# Shaping a nanobody against MIRO3

The target is mitochondrial Rho GTPase 3 (MIRO3) from Arabidopsis thaliana.

Target sequence: RKVVQCFVFGPKNAGKSALLNQFIGRSYDDDSNNNNGSTDEHYAVNMVKEPGVISDTDKTLVLKEVRIKDDGFMLSKEALAACDVAIFIYDSSDEYSWNRAVDMLAEVATIAKDSGYVFPCLMVAAKTDLDPFPVAIQESTRVTQDIGIDAPIPISSKLGDVSNLFRKILTAAEN

Starting nanobody, numbered sequentially along the chain: QLQLQESGPGLVKPSETLSLTCTVSGGSISSGSYYWGWIRQPPGKGLEWIGHIWYSGRTYYNPSLKSRVTISVDTSKNQFSLKLSSVTAADTAVYYCAREGIFGDYFDYRGQGTLVTVSS

Folding the sequences together gives this model.
């Protein structure tokens, strides 16, 4: 059995907490709730079956919301040591949210490269039930092609959209 | 030790451009982990975010001010600057430069502040 550690980045109000809640419905006061006064991580854990897998082995997926709240210091390379996949969530109706997510991806990629860590990065377009910001599709397509990652994965409040994201995360973690 | 120091004229005439520079010492503004920003506090009022800039030149501005604001960075001098055009008495305030982590939404270091008065 493999545990997949997925780090969840994105600007405030992009939908990170909603994604974690939808993944398991509830977090039993994970370590971040019990862990006061420090850089906290919120996480959600569940089992996910990969489509097309010959073995009947479930994968454990851990979503870690990275809150580097604190002291304004850099995301530490020690924090990234456990990352198997990074996702960057943005509000598809908000160009500011998109630009922040791109900045975060660029910085995480830089830290990972400088530290010798290699993991796939995925963009996630949240709130697709709202109108996208002007040029959102053209801009996101161009940027993701330029940096060599897949087009953003859409999610909304519909249940099926979120399940597809979890499967894509597991597929990315394989290779 | 990271330090941020504001500099610029303390008196600006109405309709002119307010121009301030923040000099950063004890750290580099070329780091991708931080935004470099400006906030202000008018007399008797709360803090107001003006905007910030990433070392790449990407800027984010308070929508209420964005038509009059330009923030720029000079990495060779380890400085960033604020220009606020068409000032009025309402722009009289203490101006602070500040650092904000790109993964957070709050300032971790701030300068001492410099009073700018808009007056004839």
């Amino acid at each position: 059995r493999k545990v997949v550690q997925c780090f969840v980045f994105g600007p405030k109000n992009a939908g990170k907490s909603a994604l974690l809640n939808q993944f398991i419905g509830r977090s039993y006061d994970d370590d971040s709730n019990n862990n006061n006064g420090s850089t906290d991580e919120h996480y959600a854990v569940n089992m996910v079956k990969e489509p097309g897998v010959i073995s009947d082995t479930d994968k454990t997926l851990v979503l870690k919301e990275v809150r580097i709240k604190d002291d304004g210091f850099m995301l530490s390379k020690e924090a990234l040591a456990a990352c198997d996949v990074a996702i960057f969530i943005y509000d598809s109706s908000d160009e500011y949210s998109w630009n922040r997510a791109v900045d975060m991806l660029a910085e995480v990629a830089t830290i990972a490269k400088d530290s010798g860590y290699v993991f796939p990065c995925l963009m996630v377009a949240a709130k697709t039930d709202l109108d996208p910001f002007p040029v959102a599709i053209q801009e996101s397509t161009r940027v993701t092609q330029d940096i060599g990652i897949d087009a953003p994965i859409p999610i909304s409040s519909k249940l099926g959209d979120v399940s597809n994201l979890f499967r894509k995360i597991l597929t990315a973690a394989e290779n | 030790q990271l330090q941020l120091q504001e500099s610029g004229p303390g008196l600006v005439k109405p309709s002119e451009t307010l121009s301030l520079t923040c000099t950063v010492s004890g750290g580099s503004i070329s780091s991708g982990s931080y935004y470099w920003g400006w906030i202000r506090q008018p007399p008797g009022k709360g803090l107001e975010w003006i905007g910030h800039i990433w070392y790449s030149g990407r800027t984010y501005y308070n929508p209420s001010l964005k038509s009059r604001v330009t923030i720029s960075v000079d990495t060779s001098k380890n400085q960033f600057s604020l220009k606020l055009s068409s000032v009025t008495a309402a722009d009289t305030a203490v101006y602070y430069c500040a650092r904000e982590g790109i993964f957070g939404d709050y300032f971790d270091y701030r300068g001492q502040g410099t009073l700018v008065t808009v007056s004839s």

All structures and binding outcomes here are computed predictions, not laboratory measurements.

## 1. Positions 31, 52 and 67

What happens if the binder changes serine 31 to glutamate, histidine 52 to arginine and serine 67 to asparagine? Only His52, in CDR2, reaches the target, grazing its Tyr96.

The design comes out far behind in the prediction, so the starting sequence remains the parent. With no reliable placement of the binder, contacts cannot tell us why.

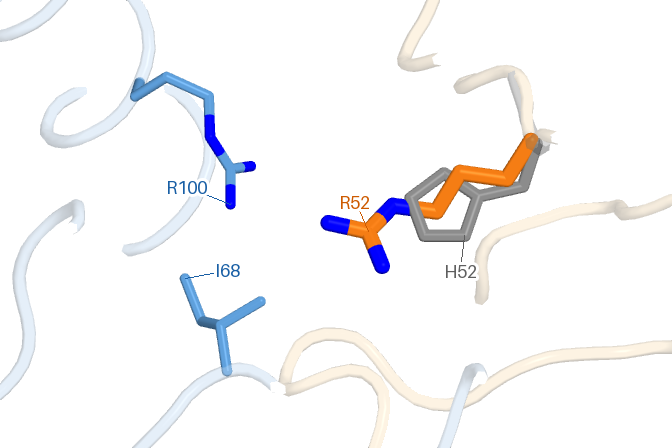
Histidine 52 to arginine, with the old binder laid onto the new pose, the old side chain gray, the new one orange and target Ile68 and Arg100 blue. Here and below, any dashes link polar atoms that lie close in one sampled model; the text goes by what most predictions agree on, which may be fewer bonds.

## 2. Positions 103 and 109

The binder's Phe103, in CDR3, nestles among target Phe9, Ile68, Leu75, Met104, Glu107 and Val108. What if we change phenylalanine 103 to tryptophan and, off the interface, tyrosine 109 to serine?

The prediction is about level, and the parent stays. Trp103 keeps all those partners except Val108, suggesting that this mostly hydrophobic patch accepts a larger ring without rewarding it.

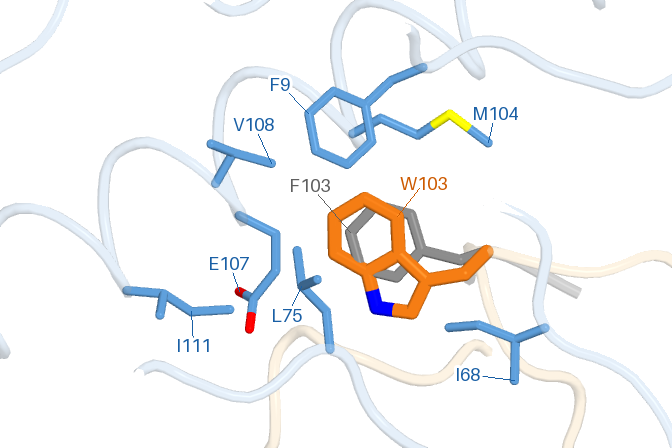
Phenylalanine 103 to tryptophan, among target Phe9, Leu75, Met104 and Val108.

## 3. Position 101

The binder's Gly101, in CDR3, has no lasting target contact. Does changing glycine 101 to threonine matter?

This design comes out slightly ahead in the prediction and becomes the parent. Thr101 rests against target Ile68, and covering some of that hydrophobic side chain probably accounts for the small gain.

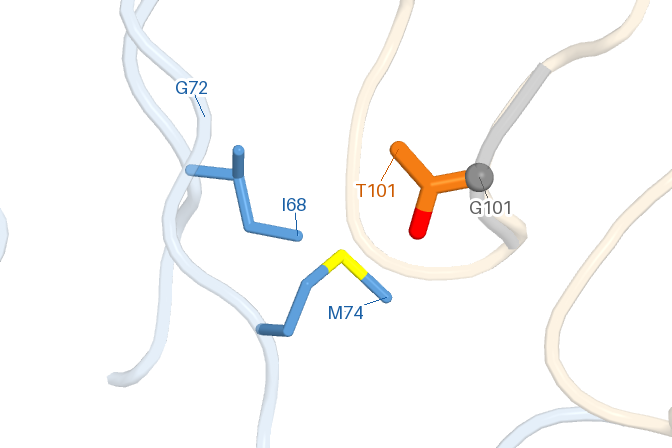
Glycine 101 to threonine, with target Ile68, Gly72 and Met74.

## 4. Positions 62, 67 and 101

What about asparagine 62 to arginine, serine 67 to asparagine and threonine 101 to glycine? The first two are framework positions without target partners, while Thr101 touches target Ile68.

The prediction puts this design behind the parent, with its docking uncertain. Losing the threonine may contribute, though the framework changes could too.

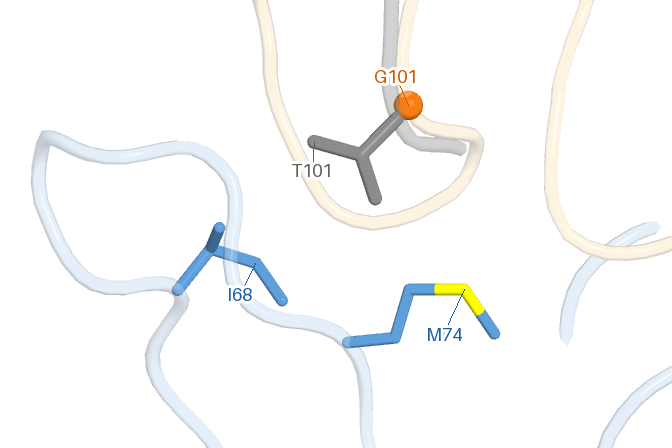
Threonine 101 to glycine, beside target Ile68 and Met74.

## 5. Positions 52, 67 and 101

Suppose serine 67 to asparagine and threonine 101 to glycine come instead with histidine 52 to serine. How much does that histidine's light touch on target Tyr96 matter?

The design falls far behind in the prediction, again without a dependable structure. Both designs replacing His52 have lost heavily, hinting that it matters more than its contact suggests, though neither isolates it.

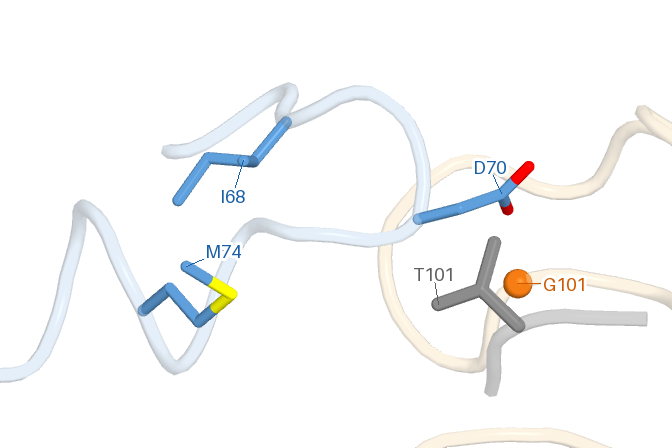
Threonine 101 to glycine, with target Ile68, Asp70 and Met74.

## 6. Positions 104, 105 and 109

In CDR3, the Gly104 backbone hydrogen-bonds to target Arg100, while Asp105 forms a salt bridge with that arginine and touches target Lys12. What follows from glycine 104 to aspartate, aspartate 105 to tyrosine and tyrosine 109 to serine?

The design comes out roughly even and is not kept. Binder Asp104 hydrogen-bonds to the target's Ile68 backbone, and Tyr105 lies against target Lys12 and Arg100, hydrogen-bonding to the latter. These contacts may offset the lost salt bridge.

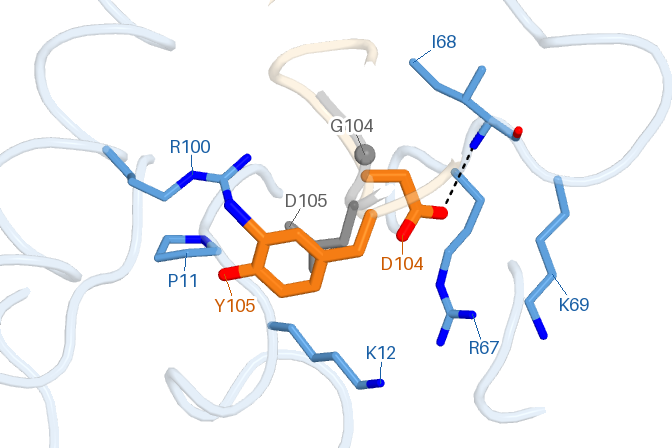
Glycine 104 to aspartate and aspartate 105 to tyrosine, with target Lys12, Ile68 and Arg100.

## 7. Position 104

What does glycine 104 to asparagine do alone, given the glycine's backbone bond to target Arg100?

It comes out ahead in the prediction and is carried forward. Asn104 loses that bond but leans on target Ile68, so a side chain reaching this surface seems a worthwhile trade.

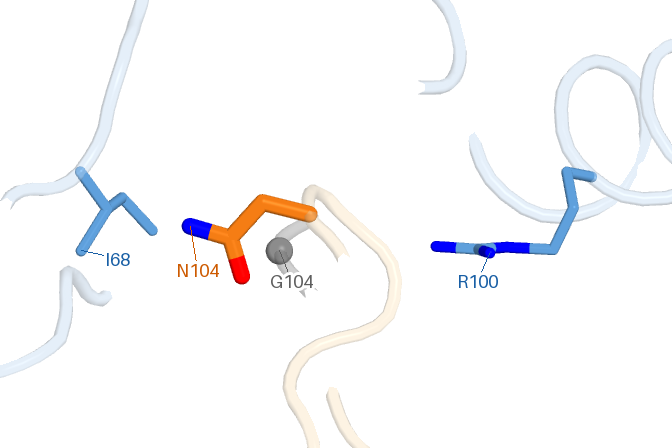
Glycine 104 to asparagine, with target Ile68 and Arg100.

## 8. Positions 37, 67 and 104

Now take asparagine 104 to aspartate, beside target Ile68, with glycine 37 to serine and serine 67 to asparagine, both off the interface. Does the charge register?

The prediction hardly moves, and the parent stands. Asp104 still touches target Ile68, and its backbone bonds to target Arg100, but binder Tyr60 lets go of target Asn99. Gains and losses may cancel.

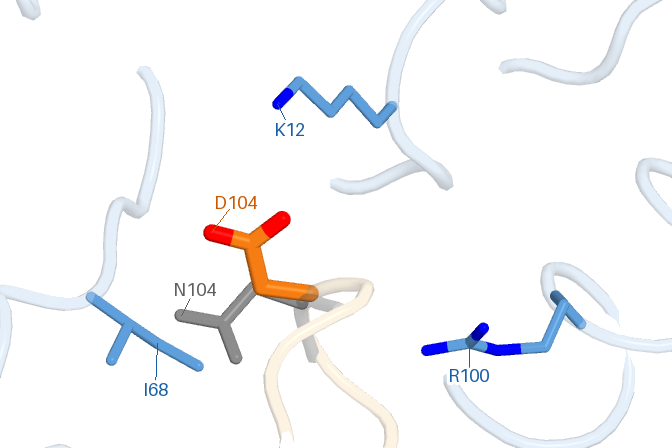
Asparagine 104 to aspartate, with target Lys12, Ile68 and Arg100.

## 9. Positions 35 and 103

Tyr35, in CDR1, hydrogen-bonds to target Arg100 and Asp103, while binder Phe103 occupies the hydrophobic patch. How do tyrosine 35 to glutamate and phenylalanine 103 to isoleucine fare?

They land far behind in the prediction, with no trustworthy complex. Glutamate may be repelled by target Asp103, and isoleucine may underfill the patch, but we cannot separate the two.

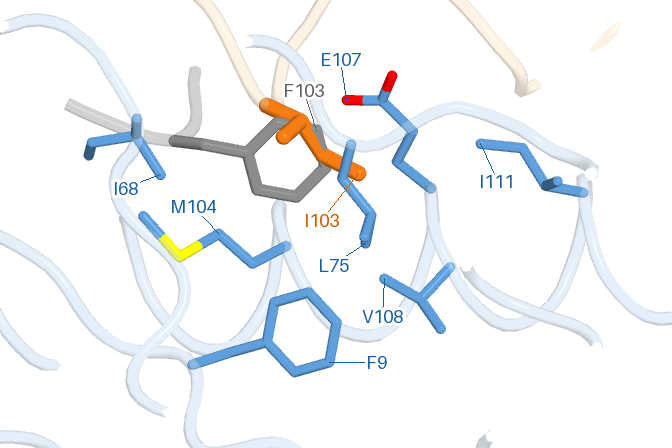
Phenylalanine 103 to isoleucine, among target Phe9, Leu75, Met104 and Val108.

## 10. Positions 106 and 109

The binder's Tyr106 lies along the target loop from Asp70 to Gly72, hydrogen-bonding to its backbone. What do you expect from tyrosine 106 to tryptophan, with tyrosine 109 to serine?

This design probably comes out behind, and the parent stays. Trp106 only brushes target Ile68, so giving up the loop contacts is a plausible cost.

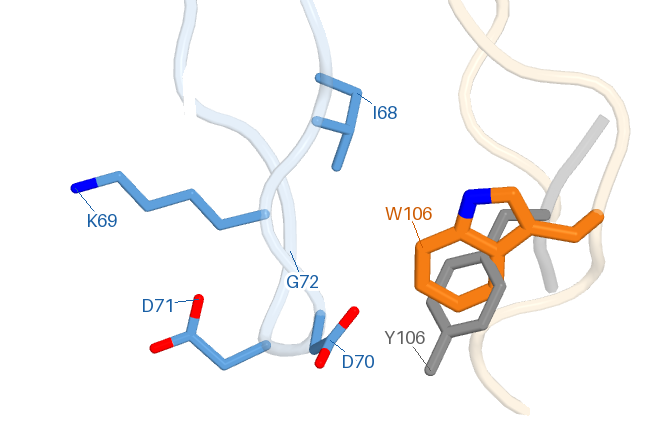
Tyrosine 106 to tryptophan, with target Ile68 through Gly72.

## 11. Positions 104 and 105

Binder Asn104 touches target Ile68, and binder Asp105 pairs with target Arg100. What comes of asparagine 104 to aspartate plus aspartate 105 to glutamate?

The pair edges slightly ahead in the prediction, giving a new parent. Asp104 bonds to the target's Ile68 backbone. Glu105 keeps the salt bridge, reaches target Pro11 and bonds to the target's Lys12 backbone. Its extra length may help, though either change could be responsible.

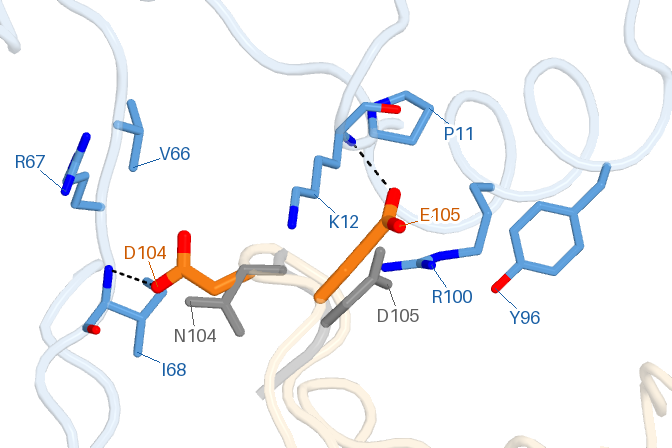
Asparagine 104 to aspartate and aspartate 105 to glutamate, with target Pro11, Lys12, Ile68 and Arg100.

## 12. Positions 37, 67, 101 and 105

Binder Thr101 now only skims target Ile68 and Arg100, while Glu105 holds the contacts just described. What if threonine 101 to arginine and glutamate 105 to aspartate join the noncontacting glycine 37 to serine and serine 67 to asparagine?

The design comes out ahead in the prediction, and all four changes are kept. Arg101 bonds to the target's Ile68 backbone, lies against its Met74 and makes a backbone bond to its Arg100. Binder Asp105 keeps the salt bridge but reaches less far. Arginine's long stem and polar tip are the likeliest, though unproven, source of the gain.

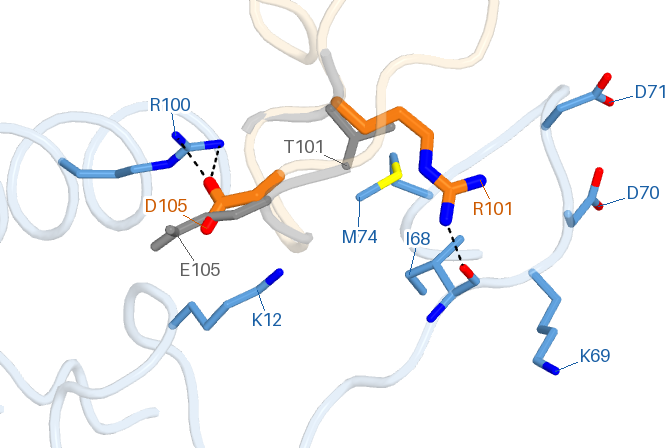
Threonine 101 to arginine and glutamate 105 to aspartate, with target Lys12, Ile68, Met74 and Arg100.

## 13. Positions 101, 106 and 109

How about arginine 101 to threonine, tyrosine 106 to alanine and tyrosine 109 to isoleucine? Only the arginine now has steady target partners, namely Ile68, Met74 and Arg100.

In the prediction, this one comes out behind. Thr101 still meets target Ile68 and Arg100 but lacks the Ile68 hydrogen bond and the Met74 contact, which may explain the drop.

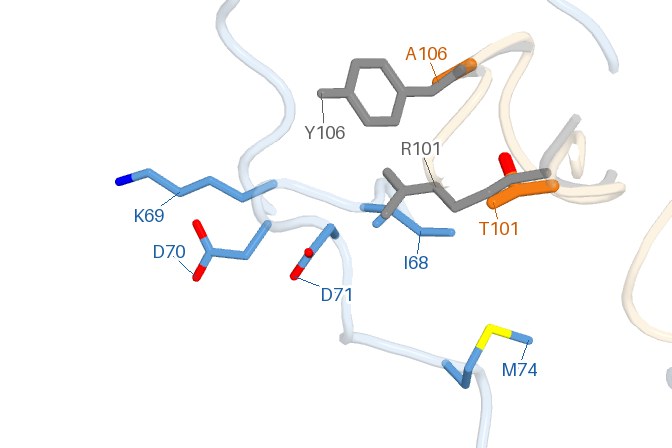
Arginine 101 to threonine and tyrosine 106 to alanine, with target Ile68, Asp70 and Met74.

## 14. Positions 104, 105 and 109

Binder Asp104 grazes target Ile68, and Asp105 meets target Lys12 and Arg100. Where do aspartate 104 to leucine, aspartate 105 to glutamate and tyrosine 109 to serine take us?

Behind the parent, the prediction says. Yet Leu104 touches target Ile68 and Met74, and Glu105 bonds with target Lys12. The contacts do not explain the loss; perhaps position 104 prefers a polar side chain.

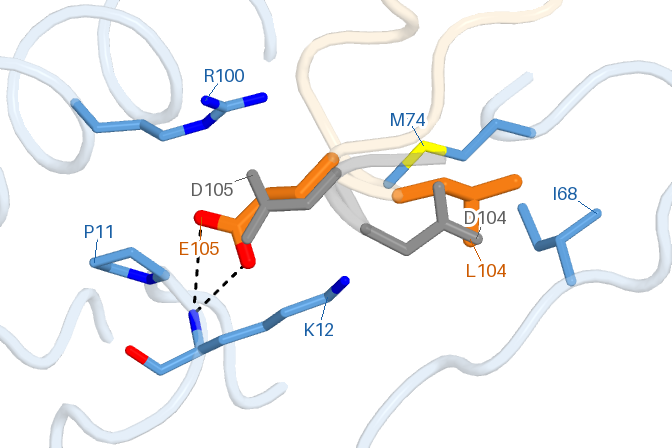
Aspartate 104 to leucine and aspartate 105 to glutamate, with target Lys12, Ile68, Met74 and Arg100.

## 15. Positions 32, 35, 52 and 102

Consider glycine 32 to asparagine, tyrosine 35 to aspartate, histidine 52 to methionine and isoleucine 102 to glutamate. Gly32 skims target Glu107, His52 meets target Tyr96, and Tyr35 and Ile102 both engage target Arg100 and Asp103. Which way does it go?

The design comes out far behind in the prediction and cannot be placed reliably. Two new acids near target Asp103 could be repelled, and His52 is gone again, so no single cause stands out.

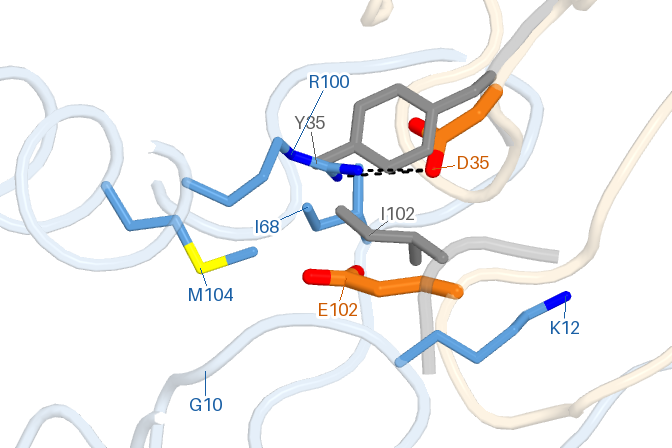
Tyrosine 35 to aspartate and isoleucine 102 to glutamate, with the old binder laid onto the new pose near target Lys12, Arg100 and Met104.

## 16. Positions 55 and 101

What if tyrosine 55 to histidine, at a noncontacting CDR2 position, accompanies arginine 101 to threonine, replacing the partner of target Ile68 and Met74?

The prediction places it behind the parent. Thr101 retains only the backbone bond to target Arg100. Two setbacks now share this change, strengthening the case for arginine.

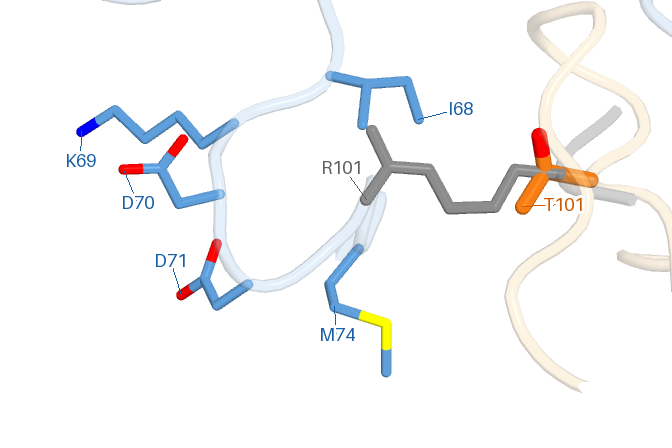
Arginine 101 to threonine, with target Ile68, Asp70 and Met74.

## 17. Positions 34, 104, 105, 106 and 109

Take tyrosine 34 to histidine, aspartate 104 to glutamate, aspartate 105 to glutamate, tyrosine 106 to glutamate and tyrosine 109 to serine. Tyr34 brushes target Gly72, Asp104 brushes target Ile68, and only Asp105 holds steadily, to target Lys12 and Arg100. What is your guess?

This design comes out ahead in the prediction and becomes the parent. Glu105 lies against target Pro11, Lys12 and Arg100 and hydrogen-bonds with Lys12, though the salt bridge is gone. Glu104 lightly touches target Lys12, Phe73 and Met74, and the others make no lasting contact. Since design 14 also had Glu105 and Ser109, the difference likely involves positions 34, 104 or 106, perhaps through negative charge near the target's basic residues.

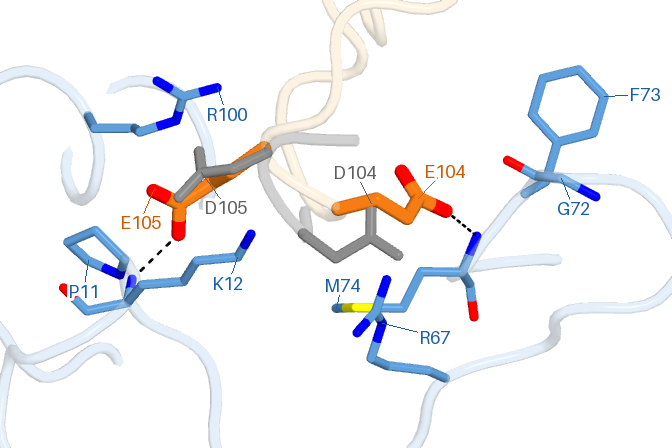
Aspartates 104 and 105 to glutamate, with target Pro11, Lys12, Met74 and Arg100.

## 18. Position 102

Binder Ile102 now holds target Arg100 through its backbone alone. Does isoleucine 102 to methionine make a difference?

The two come out about level in the prediction, so isoleucine stays. Met102 keeps that bond and adds contact with target Asp103 and Met104, which apparently brings little.

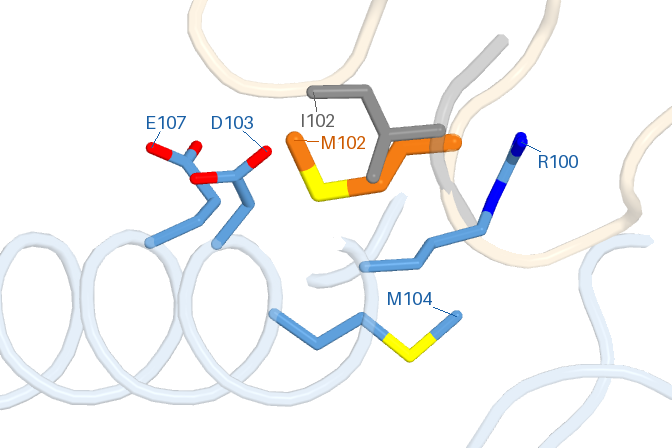
Isoleucine 102 to methionine, with target Arg100, Asp103 and Met104.

## What MIRO3 wants from a binder

The best overall is design 17, far ahead of the start in the prediction and with a confidently modelled interface. It carries His34, Ser37, Asn67, Arg101, Glu104, Glu105, Glu106 and Ser109.

Final sequence: QLQLQESGPGLVKPSETLSLTCTVSGGSISSGSHYWSWIRQPPGKGLEWIGHIWYSGRTYYNPSLKNRVTISVDTSKNQFSLKLSSVTAADTAVYYCARERIFEEEFDSRGQGTLVTVSS

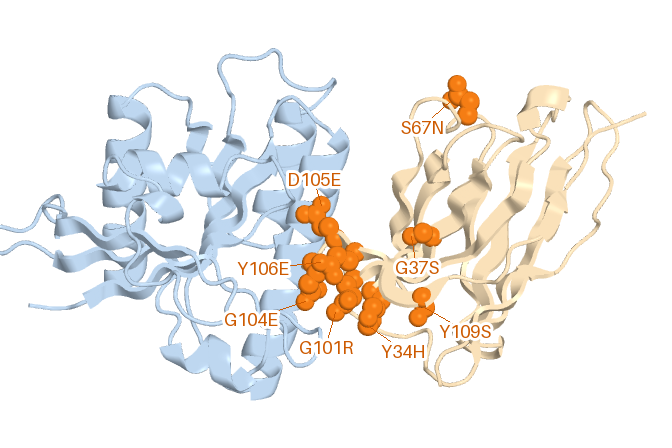
The final complex, with the target pale blue, the binder pale orange and side chains that differ from the start as orange spheres.

The predictions favor aromatic binder residues along the target helix from Glu95 to Val108. Binder Trp49, His52 and Tyr60 meet target Tyr96, while binder Tyr35 and Trp54 meet target Asp103, which also pairs with binder Arg58. A large ring at binder position 103 suits the hydrophobic patch around target Phe9, Leu75 and Met104.

Elsewhere in CDR3, they favor arginine at 101, isoleucine or methionine at 102, a polar or acidic residue at 104 and an acid at 105, near target Lys12 and Arg100. In the final complex, binder Glu100 supplies the salt bridge to that target arginine.

They disfavor designs that replace His52, put acids at 35 or 102, shrink 101 or 103, or place leucine at 104, although those warnings rest largely on changes made in combination.